User: The target is an HTH marR-type domain-containing protein from Microlunatus.

Target sequence: MTIERNQAASVLEALVSLVRVTRTFAHRDSAHSVTATPIALLRLVSETDPRLGDLAEQLRVKPSVASRAVAALETEGYVSRDPDPDDARACRIRITPTGREYLRAREDWALDLVARTLSDWSPEDADQSIRILQRLEHSVDELVDQFASAAGAGTDPLRTTAVATERTTTPTETQESQPMTEWERTAV

Starting nanobody, numbered sequentially along the chain: QVQLQESGGGLVQPGGSLRLSCAASGRIPRIGSMSWFRQAPGKEREFVATAGKEDGFTFYADSVQGRFTVSRDNAKNTVYLQMNSLKPEDTAVYYCAIVVTYDGGRADAYWGQGTQVTVSS

Whether binding rises or falls is a computed prediction, as is every structure, and no measurement confirms either.

Is binding enhanced by the S33E+G105P variant?

Expert: No, it is predicted to diminish, with no dependable binding mode. The binder's Ser33, in CDR1, hydrogen-bonds to the target's Glu76 backbone and rests against Tyr78, while Gly105, in CDR3, makes a backbone hydrogen bond with the target's Arg81. Glutamate could repel Glu76 and proline lacks a backbone NH, so either might be responsible.

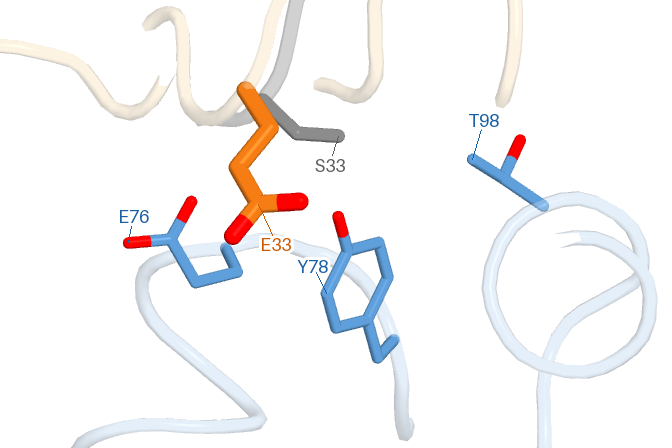
S33E overlaid on the earlier pose near Glu76, Tyr78 and Thr98, with the old side chain gray, the new orange and the target blue. Each close-up shows one of several predicted models, with close polar atoms joined by dashes; the text counts only contacts that most of the models share.

User: True or false: G32S+V99T strengthens binding.

Expert: False; predicted binding gets much weaker, and the placement is unreliable. Gly32 in CDR1 grazes the target's Thr75 and Glu76, and Val99 in CDR3 lies against its Gly77 and Thr98. Both substitutions add a hydroxyl, and this candidate cannot separate their effects.

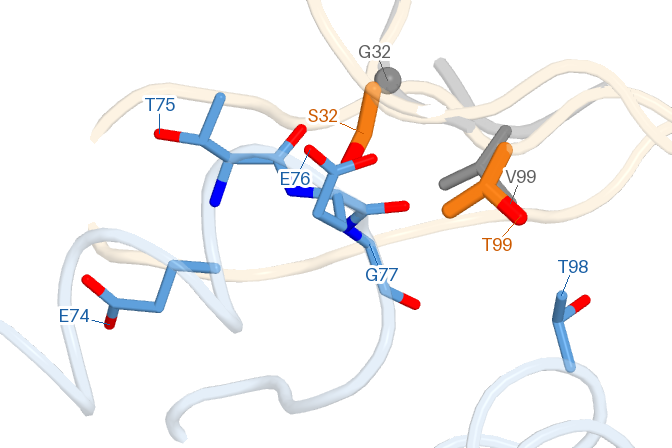
G32S+V99T on the earlier pose, beside target residues Glu74 to Gly77 and Thr98.

User: Imagine changing the running best only by K53R. How would affinity compare?

Expert: Lower affinity is predicted. Lys53 in CDR2 leans on the target's Thr75 and hydrogen-bonds through its backbone to Glu76. Arginine keeps the charge but yields no settled complex, so its broader tip may fit poorly.

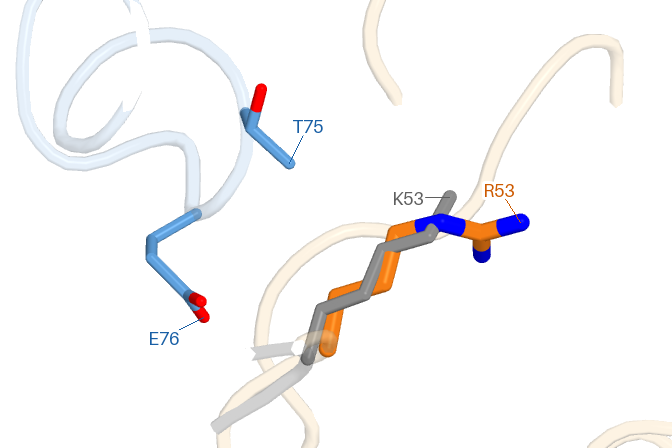
K53R on the earlier pose, with the target's Thr75 and Glu76.

User: What verdict would you give S35V?

Expert: Unfavourable; computed binding goes down, and the docking is uncertain. Ser35 in CDR1 has no consistent target contact, so contacts do not explain this. Branched valine might disturb the nanobody's own packing.

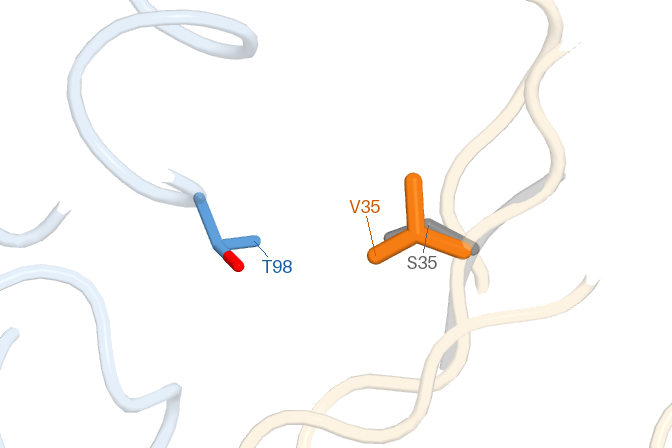
S35V on the earlier pose, with the target's Thr98.

User: Does F57Y enhance binding?

Expert: No, the prediction is diminished binding without a clear pose. Phe57 in CDR2 nestles among the target's Pro38, Ala72, Leu73, Glu76, Tyr78 and Tyr102. That largely nonpolar pocket probably lacks room or a partner for tyrosine's hydroxyl.

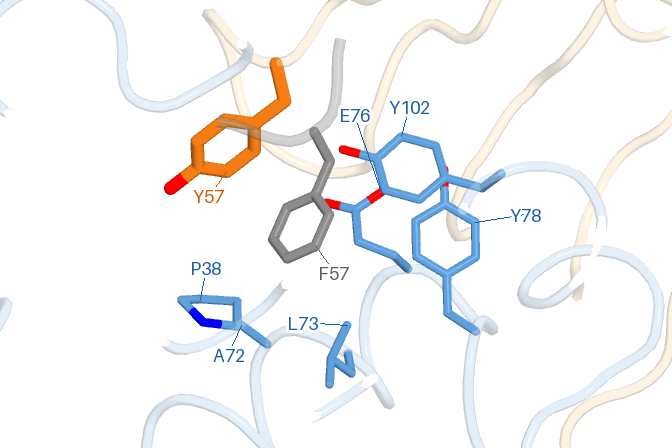
F57Y on the earlier pose, amid target residues including Pro38, Leu73, Tyr78 and Tyr102.

User: True or false: G32D+R106S improves binding.

Expert: False; modelled binding weakens, and no orientation is trustworthy. Aspartate at binder position 32 would put negative charge near the target's Glu76. Serine removes a positive charge from CDR3, where Arg106 only brushes the target's Ser80. Neither effect is isolated.

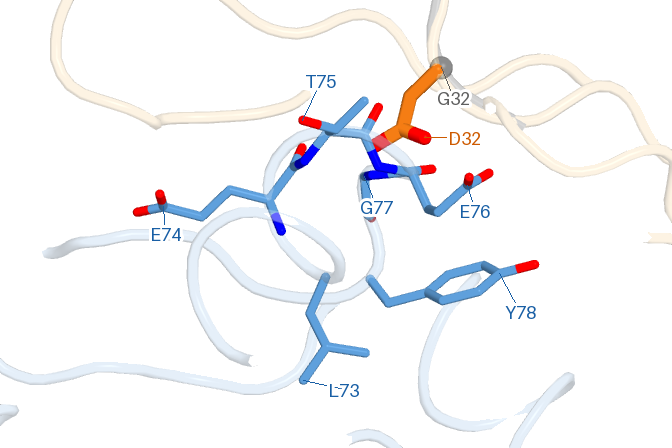
G32D on the earlier pose, beside target residues Leu73 to Tyr78.

User: Suppose the only difference is T101G. How does affinity compare?

Expert: Expected affinity is far lower, with no reliable complex. Thr101 in CDR3 only skims the target's Glu74, Thr75 and Gly77, which hardly accounts for such a loss. Glycine may leave the loop too flexible.

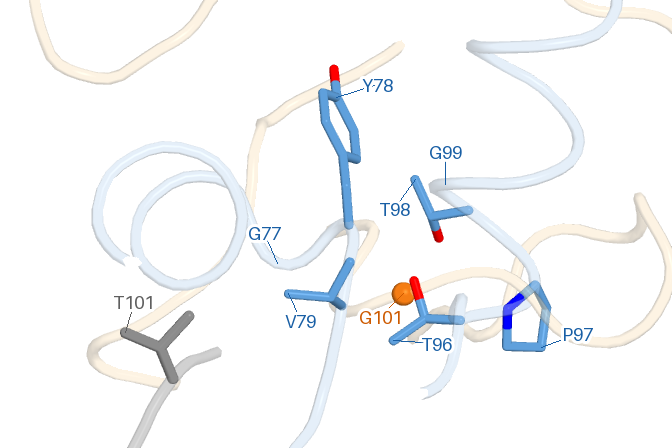
T101G on the earlier pose, with target residues including Gly77, Tyr78 and Thr98.

User: What is your verdict on G105Y?

Expert: Unfavourable; predicted binding falls, and the pose is unresolved. The binder's Gly105 bonds backbone to backbone with Arg81 on a target strand. That close approach may need glycine's small size or unusual backbone angles.

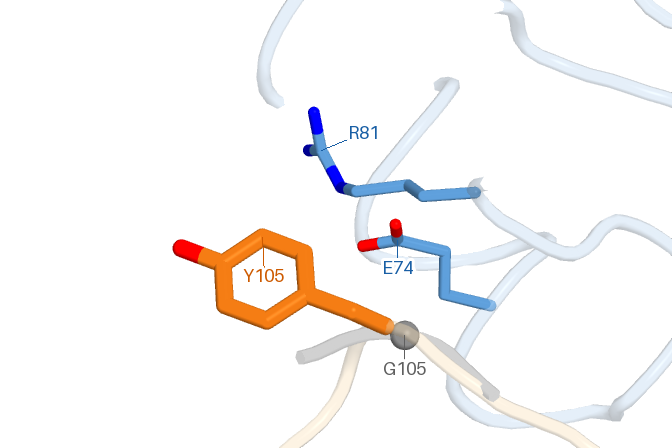
G105Y on the earlier pose, near the target's Glu74 and Arg81.

User: Is binding enhanced by G105F?

Expert: No, it is predicted to drop sharply, without a credible placement to preserve the bond to the target's Arg81. Phenylalanine lacks tyrosine's hydroxyl, so the shared problem is probably the bulky ring or the loss of glycine itself.

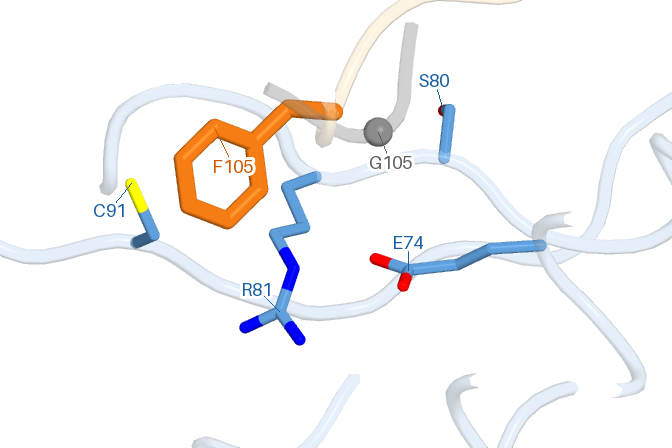
G105F on the earlier pose, with the target's Glu74, Ser80, Arg81 and Cys91.

User: True or false: D55L strengthens binding.

Expert: False; computed binding is much weaker, and the arrangement is doubtful. Asp55 in CDR2 makes no lasting target contact, so any explanation is indirect. Aspartate often stabilises turns, and here it may help position the binder's Phe57.

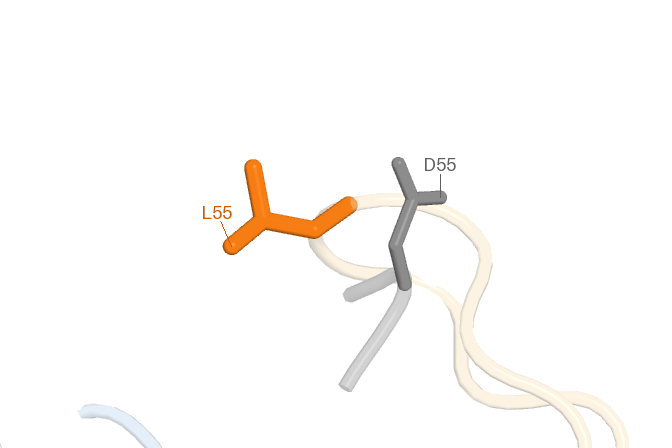
D55L on the earlier pose, with no target residue close enough to draw.

User: Imagine the running best with E54L+R106M. How would affinity compare?

Expert: Far lower affinity is predicted, with no convincing pose. Glu54 in CDR2 touches the target's Ala72 and makes a backbone hydrogen bond to Glu76, despite their like charges. Leucine would remove that repulsion, so the contacts do not readily explain the loss. Methionine replaces the binder's Arg106, near the target's Ser80, and could equally be responsible.

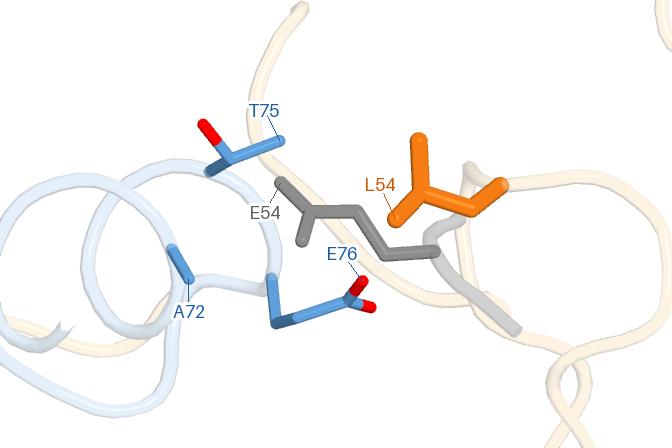
E54L on the earlier pose, with the target's Ala72, Thr75 and Glu76.

User: What verdict does A109S get?

Expert: Favourable; predicted binding goes up, and this candidate becomes the running best. Position 109 in CDR3 only lightly touches the target's Thr98, both before and after. A hydroxyl plausibly suits that polar neighbour, though no new contact here explains the gain.

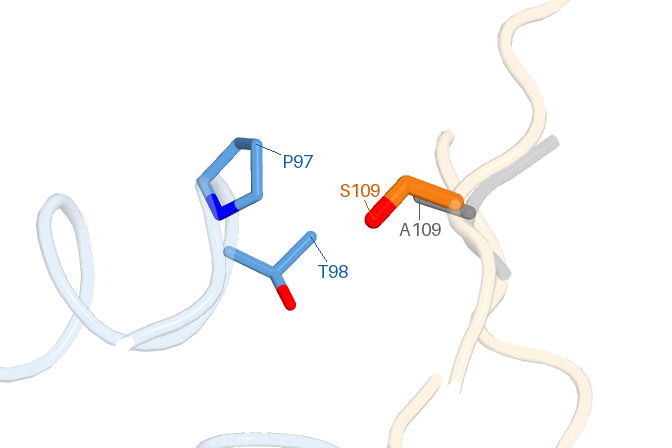
A109S beside the target's Pro97 and Thr98.

User: With A109S carried forward, does G56S enhance binding?

Expert: No, modelled binding is greatly diminished, and the placement becomes uncertain. Gly56 in CDR2 grazes the target's Ser30, Ala31 and Tyr102, contacts too light to explain this. Serine may suit the local backbone shape poorly.

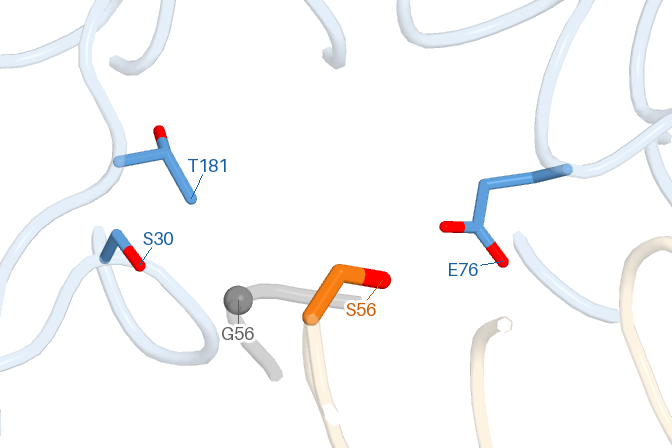
G56S on the earlier pose, with the target's Ser30, Glu76 and Thr181.

User: True or false: G32N strengthens binding.

Expert: False; expected binding gets much weaker, with no dependable pose. Here the binder's Gly32 changes alone, and to an uncharged residue. That suggests its spot beside the target's Thr75 and Glu76 needs glycine's compactness or flexibility.

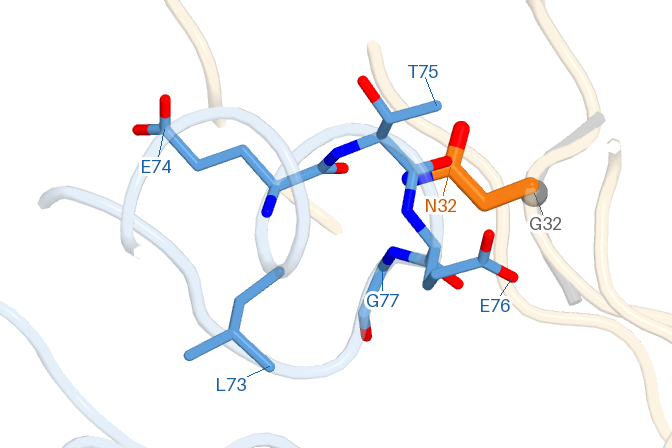
G32N on the earlier pose, beside target residues Leu73 to Gly77.

User: Picture a version differing only by G32R+G56V. How does affinity compare?

Expert: Predicted affinity is far lower, and no binding mode is secure. Arginine might have paired with the target's Glu76, but it also removes the binder's Gly32. Valine adds a branched side chain near the target's Ala31 and Tyr102. Either could do the damage.

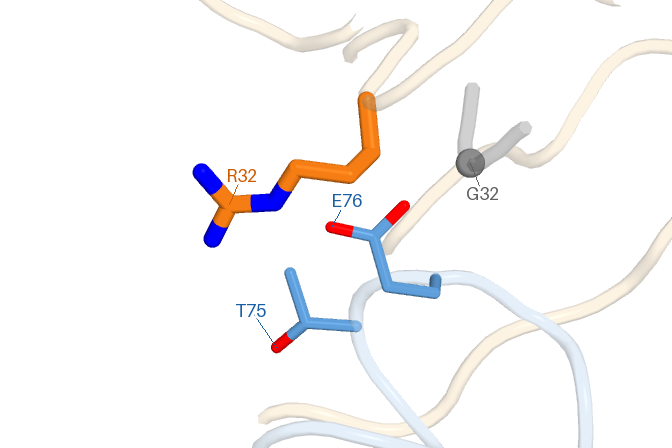
G32R with the target's Thr75 and Glu76.

User: What verdict would you give T50V+G56N?

Expert: Favourable; computed binding goes up, and both CDR2 substitutions join the running best. Thr50 only brushes the target's Tyr78 and Tyr102, whereas Val50 sits against Tyr102, plausibly because a methyl suits the ring better than a hydroxyl. Asn56 stays in light contact with the target's Ala31 and Tyr102, and may adopt glycine-like backbone angles more easily than serine or valine. Neither can be credited alone.

Elsewhere, the binder's Arg45 gains a salt bridge to Glu101 and its Glu54 a contact with Ala72, while its Ser33 loses a hydrogen bond to Glu76 and its Phe59 a contact with Tyr102.

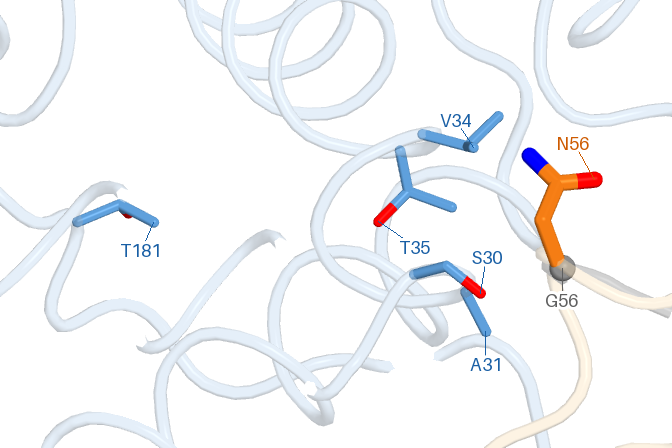
G56N with target residues including Ser30, Ala31, Val34 and Thr35.

User: Is binding enhanced by V99T?

Expert: Yes, it is predicted to be enhanced, making this the running best. The binder's Thr99 keeps valine's shape and its contacts with the target's Gly77 and Thr98, and adds a hydrogen bond to the Glu76 backbone. The binder's Ser33, Gly105 and Ala107 also gain hydrogen bonds to Glu76, Arg81 and Ser80 respectively, although its Glu54 loses touch with Ala72.

This points to G32S as the likely liability in the earlier pairing, though the background has changed since.

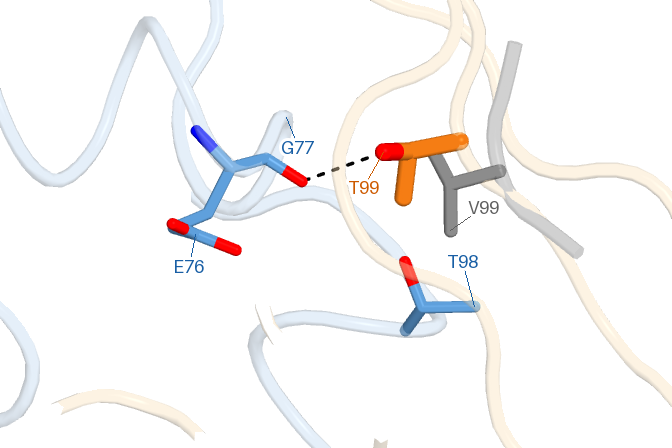
V99T with the target's Glu76, Gly77 and Thr98.

User: True or false: F57Y+T101H strengthens binding.

Expert: False; predicted binding is much weaker, without a trustworthy pose. Tyrosine again brings a hydroxyl to the target pocket around Leu73 and Tyr78, and histidine adds bulk near the target's Glu74, Thr75 and Gly77. F57Y is unfavourable alone earlier, but histidine's share is unknown.

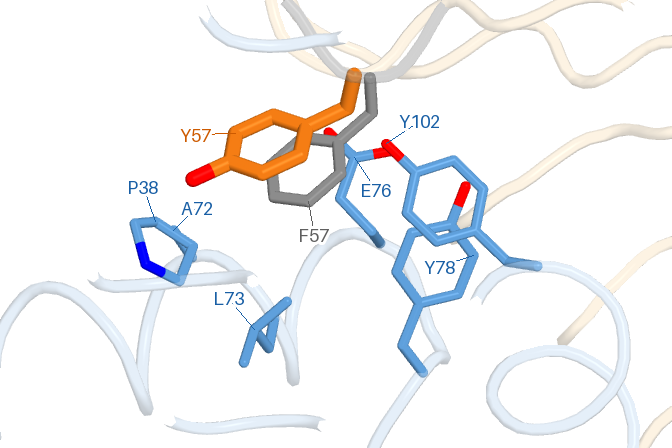
F57Y on the earlier pose, amid target residues including Pro38, Leu73, Tyr78 and Tyr102.

User: Which design is best overall?

Expert: The one carrying T50V+G56N+V99T+A109S. Its predicted binding is far better than the starting design's, with moderate confidence in the interface.

Its sequence: QVQLQESGGGLVQPGGSLRLSCAASGRIPRIGSMSWFRQAPGKEREFVAVAGKEDNFTFYADSVQGRFTVSRDNAKNTVYLQMNSLKPEDTAVYYCAITVTYDGGRADSYWGQGTQVTVSS

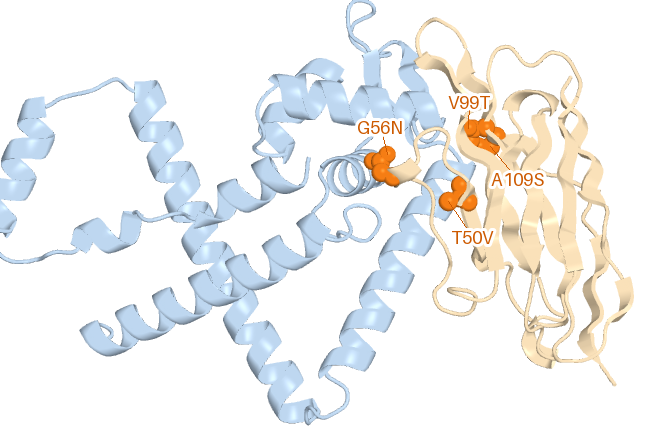
The whole final complex, target pale blue and binder pale orange, with side chains that differ from the start as orange spheres.

User: What does this target want from a binder?

Expert: The predictions favour a nonpolar core, with the binder's Phe57 in the pocket around the target's Leu73, Tyr78 and Tyr102, and its Val50 against Tyr102. The binder's Phe37, Phe47 and Phe59 cover the target helix running through Glu101, Ala105 and Trp109, while its Arg45 and Asp62 form salt bridges with Glu101 and Arg116.

They also favour small hydroxyl side chains. The binder's Ser33 and Thr99 hydrogen-bond to the target's Glu76 backbone, and in the final model its Ser109 bonds to Thr98. The backbones of the binder's Lys53, Glu54, Gly105 and Ala107 add bonds to Glu76, Arg81 and Ser80.

On the binder, the predictions argue against replacing Gly32 or Gly105, adding a hydroxyl to Phe57, or putting arginine at 53 or serine at 56. Even Ser35, Asp55 and Thr101, with little or no target contact, appear better left alone.